# Mutations in a nanobody against a RelE/ParE family toxin

The nanobody covered a broad surface of its target, a RelE/ParE family toxin from a type II toxin-antitoxin system of Phyllobacteriaceae. That surface ran from a helical patch of mixed hydrophobic and charged side chains, across strands and their connecting loop, to a tryptophan-bearing C-terminal tail. All structures and binding outcomes described here were computed, and none was measured.

Target sequence: MRDVVWSDEALDDFDSAIYFVAKDSKRSADLIADRIERAVDFLADMPTGRLGRVHGTYERVVQKTPYIIAYTLSDAAVRIVRIIHSARDWPEGEWPAE

Starting nanobody: QVQLVESGGGMVQPGGSLRLSCAASGFTFEDSALSWVRRAPGKGPEWVSTIIWIEGFTNYADSVKGRFTISRDNAKNTLYLQMNSLKPEDTALYYCAALLPEETRDHWGQGTQVTVSS

Computed backbone of the complex, before any changes:
């Protein structure tokens, strides 16, 4: 089982996402935080995700939320790189053409 | 085959109302995160609202909070956006988006145009 390592960017992403949800519902923010944390823990045990948008990364949806974990793997660690809201945080190339 | 088809757009005067619909098929609607996103002329995309499996959980951009209401009808596989007190700055092409379980990219409709002008 790999160690979990959070990048500074991913910690900022997580905090921002939870704060943004909490503005509408503290209960929903707690539920979403729990789902993200459980999904991250699962990746340490079974890093089953899709190849990510950035070469060398993997992605996994946090079930029943709009959030996606982007991560990298080494022998010792799962590195959480970003937490992305699928409809709000668009990487270049994912947006429908004008 | 996943399909999302928006409708209900049109021209309205400032202060008016519109209700957008997004008819969905080809996936488990109730298990998906559903969003509205808009693109105004000459601007990048702007997230508007998201609703998830918990009927009471909704989330809005500050620019539309209090004026727009997202809802869904799981029996009809339809997502709605009720837009009230419309302003010229709400003029945009409105897309619905669905993030399916086990997928990492939203499926998008083709959009429906909303034009708020006197």
């Amino acid at each position: 089982m790999r160690d979990v390592v959070w990048s500074d960017e991913a910690l900022d992403d997580f905090d921002s996402a939870i704060y943004f949800v909490a503005k509408d519902s503290k209960r929903s923010a707690d539920l979403i935080a729990d789902r993200i944390e459980r999904a991250v823990d699962f990746l340490a045990d079974m890093p089953t995700g899709r190849l990510g948008r950035v070469h060398g990364t993997y992605e996994r949806v946090v079930q029943k939320t709009p959030y996606i974990i982007a991560y990298t793997l080494s022998d010792a660690a799962v590195r959480i790189v970003r937490i992305i809201h699928s409809a709000r945080d668009w990487p270049e190339g994912e947006w429908p053409a004008e | 085959q996943v399909q999302l088809v928006e409708s209900g757009g049109g021209m309205v005067q400032p202060g008016g109302s519109l209700r957008l619909s997004c008819a969905a098929s080809g996936f488990t609607f109730e298990d998906s995160a559903l969003s509205w996103v808009r693109r105004a002329p000459g601007k990048g995309p702007e997230w508007v609202s998201t609703i998830i499996w918990i009927e009471g959980f909704t989330n809005y951009a500050d620019s539309v909070k209090g004026r727009f209401t997202i809802s869904r009808d799981n029996a009809k596989n339809t997502l709605y956006l009720q837009m009230n007190s419309l302003k010229p700055e709400d003029t945009a092409l409105y897309y619905c988006a669905a993030l399916l379980p086990e997928e990492t990219r939203d499926h998008w409709g083709q959009g429906t145009q909303v034009t708020v002008s006197s």

Residues are numbered sequentially along each chain, without an antibody numbering scheme. Each variant was made from the best design so far, called the template, and compared with it. Mutations were carried forward only where stated.

## S35L and R105E

The variant combining S35L in the framework with R105E in CDR3 scored far below the starting template. Binder Ser35 had only grazed target His85 and Ala87, while Arg105 had lain against target Arg53 and formed a salt bridge with Glu94. No reliable pose emerged. The charge reversal could have repelled Glu94, or leucine could have crowded the interface.

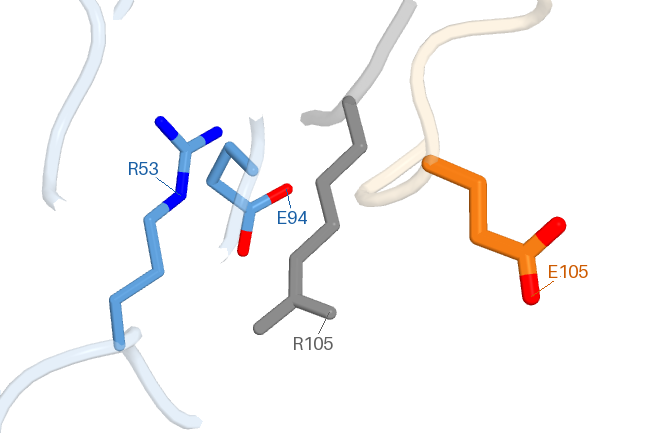
R105E is laid onto the template's pose, with the old side chain gray, the new one orange and target Arg53 and Glu94 blue. These views use one predicted model apiece and draw its polar contacts as dashes; the text goes by what most predictions agree on, which may be fewer bonds.

## L99Q and R105N

Two CDR3 mutations, L99Q and R105N, together scored far below the template. Binder Leu99 had rested on a largely hydrophobic patch of target Val61, Pro66, Ile68 and Ser86. The variant could not be placed with confidence. A polar glutamine probably suited that patch poorly, and asparagine could not supply the salt bridge of Arg105, so either change might have contributed.

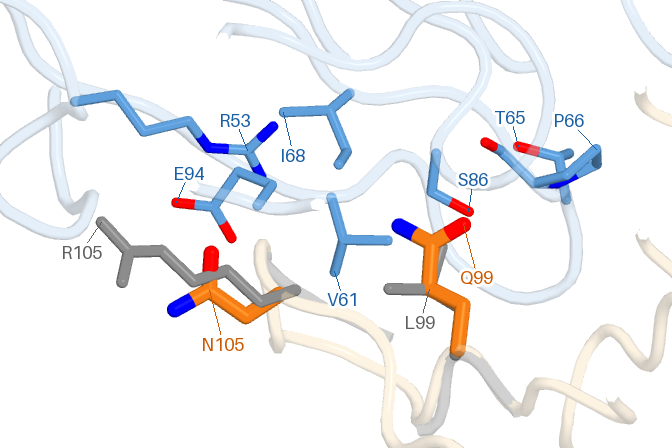
L99Q and R105N are laid onto the template's pose near target Arg53, Val61, Pro66, Ile68 and Glu94.

## I54L

With I54L in CDR2, the nanobody scored about level with the template. Isoleucine had touched Leu31 on the target's helical patch, whereas leucine made no lasting contact. This suggested that the contact contributed little.

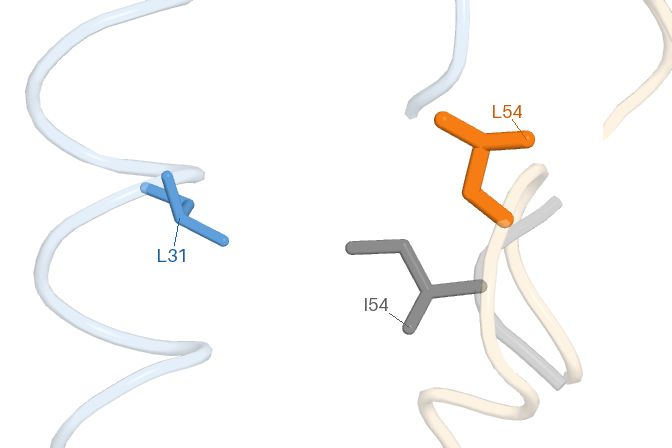
I54L is shown with target Leu31.

## A33D

The CDR1 mutation A33D scored far below the template. The methyl group of binder Ala33 had sat against target Pro66, and with aspartate the model found no dependable binding mode. A larger, charged group was probably costly to bury against the nonpolar proline ring.

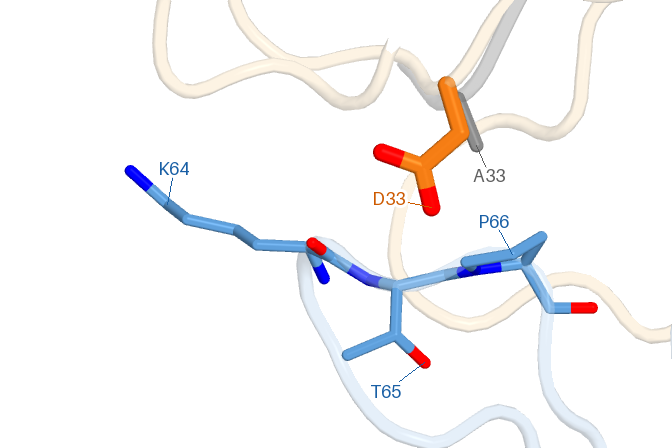
A33D is overlaid on the template's pose beside target Lys64, Thr65 and Pro66.

## E102D and D106H

Pairing E102D with D106H in CDR3 gave a variant that scored far below the template. Binder Glu102 had made a backbone hydrogen bond with target Arg50 and another hydrogen bond with Gln63, while Asp106 had hydrogen-bonded to target Ser86. The new pose was uncertain, and the shorter reach of aspartate could not be separated from the added bulk of histidine.

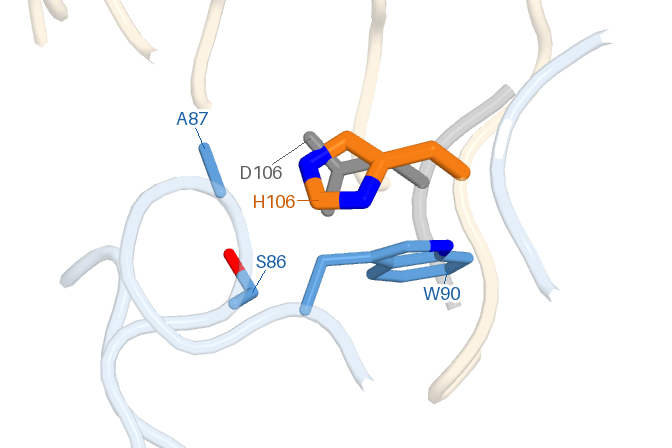
D106H is shown with target Ser86, Ala87 and Trp90.

## L99I and D106I

The CDR3 variant L99I with D106I scored below the template. It had no well-defined pose. Isoleucine branches closer to the backbone than leucine and may have fitted less well among target Val61, Pro66 and Ile68. At binder position 106 it also lacked the carboxylate available for hydrogen bonding to target Ser86.

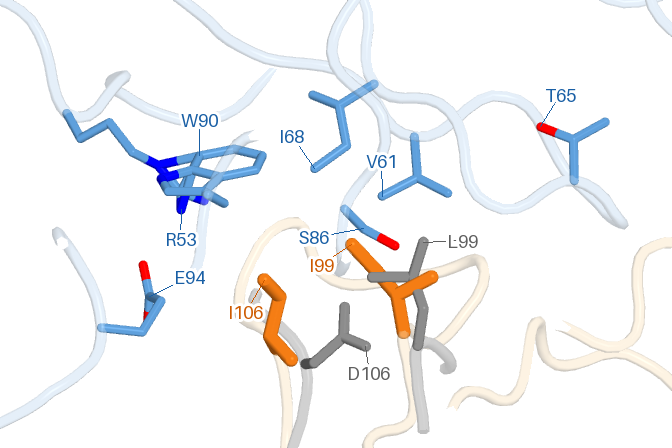
L99I and D106I appear among target residues including Val61, Ile68, Ser86 and Trp90.

## W53A

W53A in CDR2 scored far above the template and was carried forward. Binder Trp53 had leaned on target Arg35 and Lys64, whereas alanine made no steady contact. Its neighbours found new partners: Ile54 met target Arg35, Glu55 met target Leu31, and Phe57 exchanged target Ile32 for Asp24. In the framework, Lys65 moved away from the like charge of target Lys23, and Tyr95 lost target Pro96. The bulky indole had probably kept CDR2 from settling against the helices.

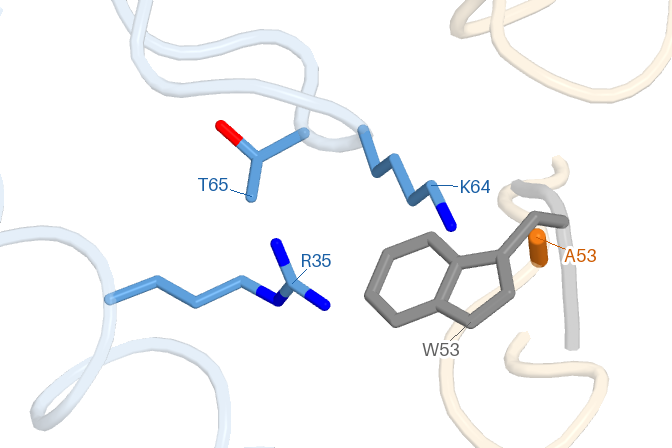
W53A is shown with target Arg35, Lys64 and Thr65.

## A33G

On the new template, A33G in CDR1 scored far lower. Alanine had packed against target Pro66, but glycine only brushed Thr65. Binder Ile52 and Ala53 gained contacts with target Pro66 and Lys64, respectively, while Arg105 came off target Arg53. Removing the methyl group probably left a gap and may have made the backbone more flexible.

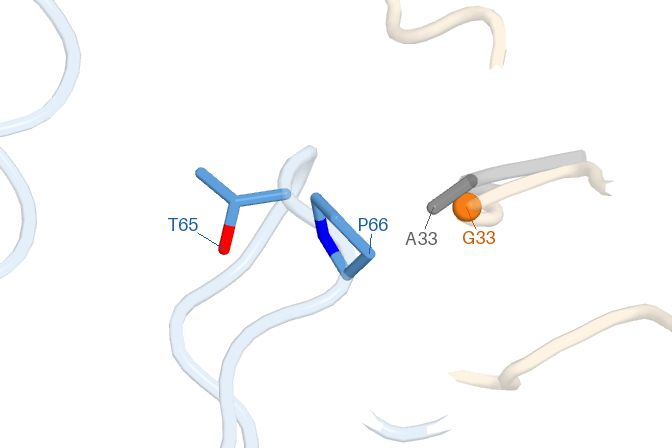
A33G is shown beside target Thr65 and Pro66.

## I52F and D106L

The combination of I52F in CDR2 and D106L in CDR3 scored above the template and replaced it. Binder Ile52 had contacted only target Ile32, whereas phenylalanine also reached Thr65, Pro66 and Tyr67. Leu106 gave up the hydrogen bond to target Ser86 but lay against both Ser86 and Ala87. Binder Ala53 gained a backbone-to-backbone hydrogen bond with target Lys64, while Ile54 lost target Leu31. The ring plausibly filled the space between helix and loop, although neither mutation could be credited alone.

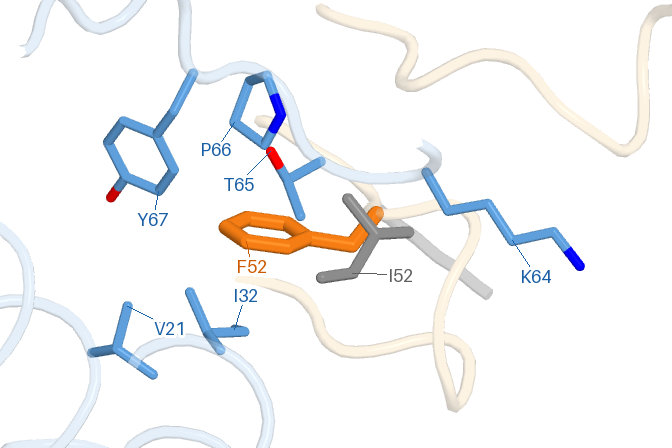
I52F is shown with target Val21, Ile32, Lys64, Thr65, Pro66 and Tyr67.

## F52N and L106Y

F52N together with L106Y scored far below the template. Where the binder's phenylalanine had packed closely, asparagine merely skimmed target Ser28, Ile32, Lys64, Thr65 and Pro66, and Ile54 lost its backbone hydrogen bond with target Lys64. Tyr106 kept target Ser86 and Ala87 and added Trp90. Looser CDR2 packing seemed the likelier cause, though a penalty from tyrosine remained possible.

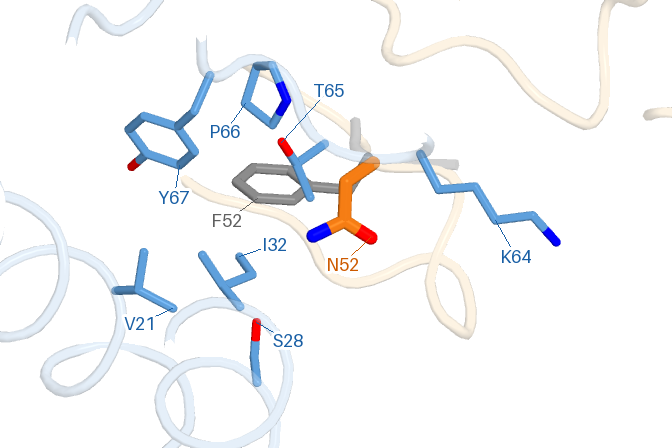
F52N appears with target residues including Ser28, Ile32, Lys64, Thr65 and Pro66.

## F52Y and P101E

A variant carrying F52Y in CDR2 and P101E in CDR3 scored about the same as the template. Binder Tyr52 preserved the ring contacts and added a hydrogen bond to target Tyr67. Glu101, like proline, touched target Val61 and Gln63, and it also hydrogen-bonded to the latter. Framework Arg39 lost its salt bridge with target Glu98. The new hydrogen bonds may only have repaid the cost of taking polar groups out of water.

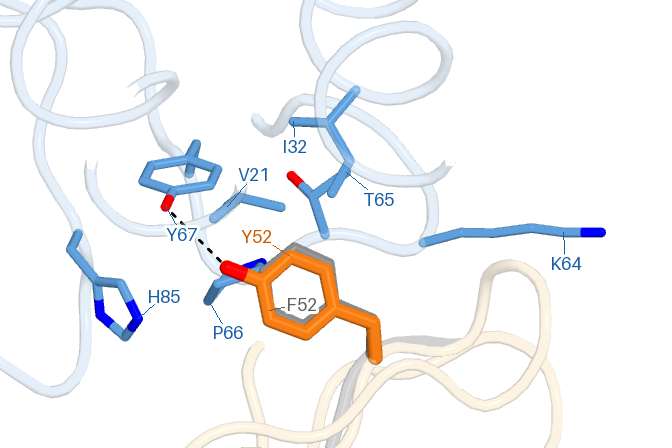
F52Y is shown with target residues including Ile32, Pro66, Tyr67 and His85.

## E55R and F57W

The CDR2 pair E55R and F57W scored far below the template. Binder Glu55 had formed a salt bridge with target Arg27 and touched Leu31, whereas arginine put a second positive charge beside Arg27. Phe57 had covered target Val21, Asp24, Ser25 and Ser28, but tryptophan lay on Ser28 and Leu31, hydrogen-bonding to the serine. Charge repulsion and the displaced ring were both plausible causes.

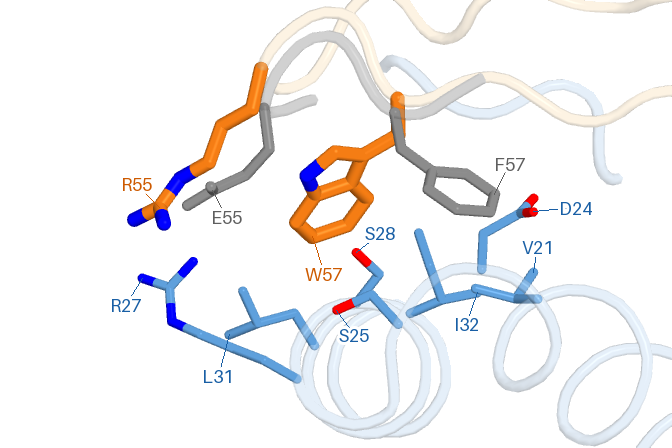
E55R and F57W are shown with target residues including Val21, Asp24, Arg27, Ser28 and Leu31.

## E55F and R105Q

Introducing E55F in CDR2 and R105Q in CDR3 left the nanobody scoring far below the template. Binder Glu55 had paired with target Arg27, and Arg105, in this template, with target Glu59. Neither replacement held a persistent contact. The pose shifted, and binder Ile54 lost its hold on target Arg35 and its backbone bond to Lys64. Removing a salt bridge from each loop may have loosened the whole arrangement.

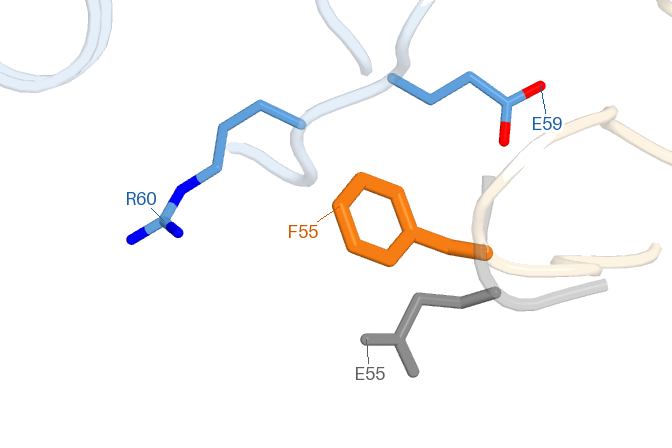
E55F is shown with the old binder laid onto the new pose and target Glu59 and Arg60 drawn.

## F52D

On its own, F52D scored far below the template. The binder lost the ring that had spanned target Ile32, Thr65, Pro66 and Tyr67, and no credible pose was obtained. A short, charged side chain probably could neither fill this largely nonpolar site nor stay hydrated within it.

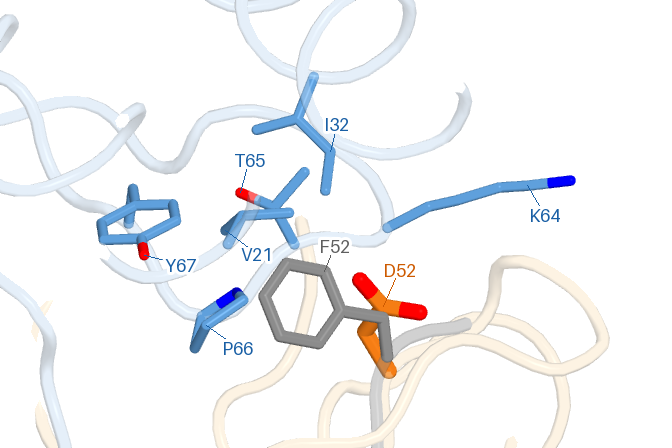
F52D is laid onto the template's pose among target residues including Ile32, Thr65, Pro66 and Tyr67.

## A53Y

The CDR2 variant A53Y scored far below the template. Tyrosine still touched target Lys64 and hydrogen-bonded to it, but the backbone-to-backbone bonds from binder positions 53 and 54 were gone. Phe52 also lost target Thr65. As with the original tryptophan, a large aromatic group appeared to hinder the close approach of the two backbones.

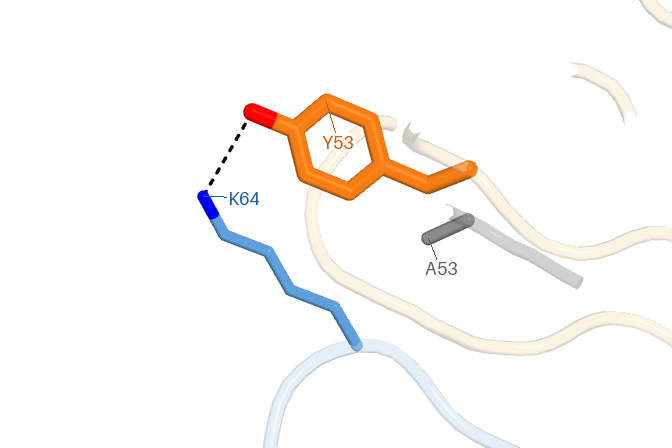
A53Y is shown beside target Lys64.

## F52Y and E102D

Combining F52Y with E102D produced a variant that scored roughly on a par with the template. Binder Tyr52 again added a hydrogen bond to target Tyr67, and Asp102 retained the backbone hydrogen bond with target Arg50. Nearby in CDR3, Thr104 traded target Arg50 for Ile68. Both conservative changes seemed tolerated, which hinted that histidine had been the larger problem in the earlier E102D and D106H variant, although the template differed.

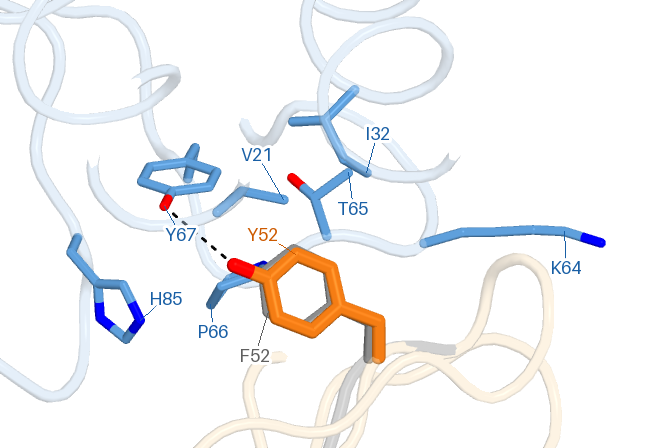
F52Y appears with target residues including Ile32, Thr65, Pro66 and Tyr67.

## A33Y and R105N

With A33Y in CDR1 and R105N in CDR3, the variant scored far below the template. Binder Ala33 had fitted against target Thr65 and Pro66, and Arg105 had engaged target Arg53 and Glu59. The model could not settle on a pose. Tyrosine was probably too large for the alanine's site, but the loss of arginine may also have mattered.

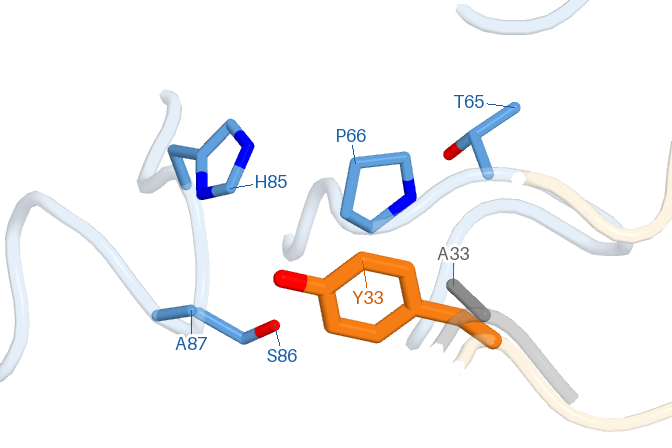
A33Y is shown with target Thr65, Pro66, His85, Ser86 and Ala87.

## P101A

P101A in CDR3 scored about even with the template. Binder Pro101 had touched target Val61 and Gln63, and alanine kept only Val61. Neither the Gln63 contact nor the rigidity of proline appeared essential.

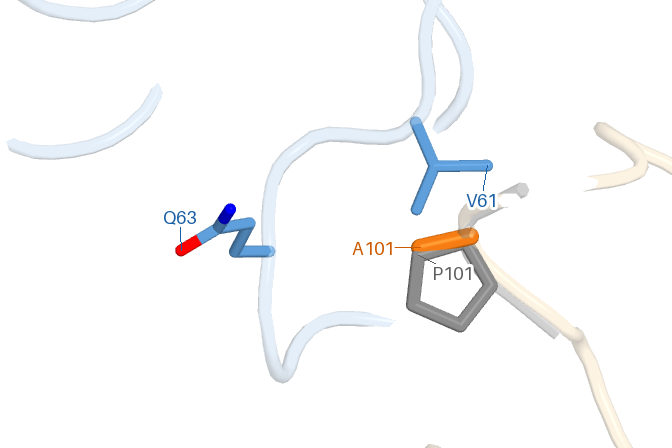
P101A is shown with target Val61 and Gln63.

## A53V

The A53V variant scored much like the template. Binder Val53 kept both the packing and the backbone hydrogen bond with target Lys64. Ile54 gained target Leu31 and Ile32, while Ala33 lost target Thr65. Valine was apparently compact enough to leave the backbone pairing intact.

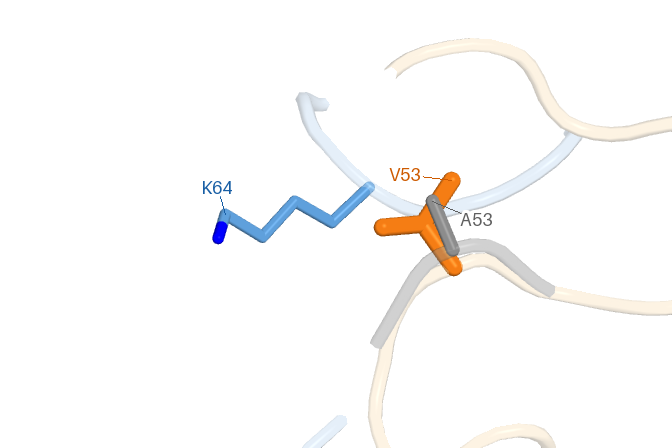
A53V is shown next to target Lys64.

## The final design

The best design carried I52F, W53A and D106L. It scored far above the starting nanobody, and its interface was predicted with confidence.

Final sequence: QVQLVESGGGMVQPGGSLRLSCAASGFTFEDSALSWVRRAPGKGPEWVSTIFAIEGFTNYADSVKGRFTISRDNAKNTLYLQMNSLKPEDTALYYCAALLPEETRLHWGQGTQVTVSS

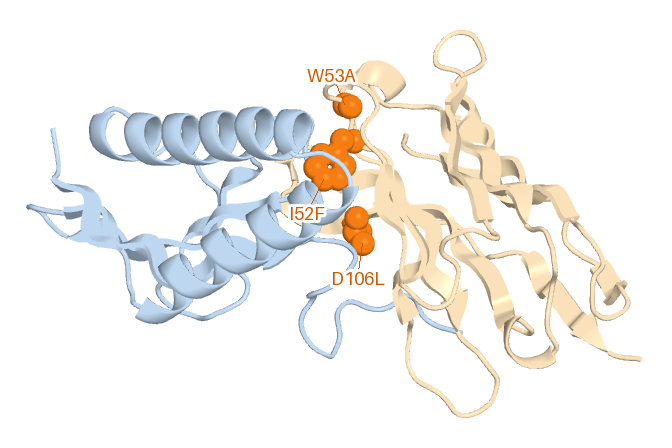
The final complex is shown with the target pale blue, the binder pale orange and the side chains introduced by I52F, W53A and D106L as orange spheres.

## What the predictions favored

The predictions favored a close fit around the target loop from Lys64 to Pro66. At binder position 52, phenylalanine or tyrosine bridged that loop and target Ile32, whereas variants with aspartate or asparagine scored far lower. Position 53 suited a compact alanine or valine, which let the CDR2 backbone pair with target Lys64, and tryptophan and tyrosine were disfavored. At position 33, alanine outscored both the smaller glycine and the charged aspartate.

Around this centre, the best designs kept binder Glu55 opposite target Arg27, Phe57 on the helical patch, Leu99 on target Val61, Pro66 and Ile68, and Arg105 near a target glutamate. Leucine at binder position 106 fitted against target Ser86 and Ala87. These positions were only mutated in pairs, so their individual preferences were less certain. The binder's framework also covered the target's tail, with Val37, Pro45 and Trp108 against target Trp95, but those positions went untested.

Binder positions 54, 101 and 102 accepted some substitutions, and additional hydrogen bonds brought no evident gain in predicted binding. Overall, the predictions favored snug nonpolar packing with complementary charges around it, and argued against charged side chains beside target Pro66, bulky rings at binder position 53 and removal of the flanking salt bridges.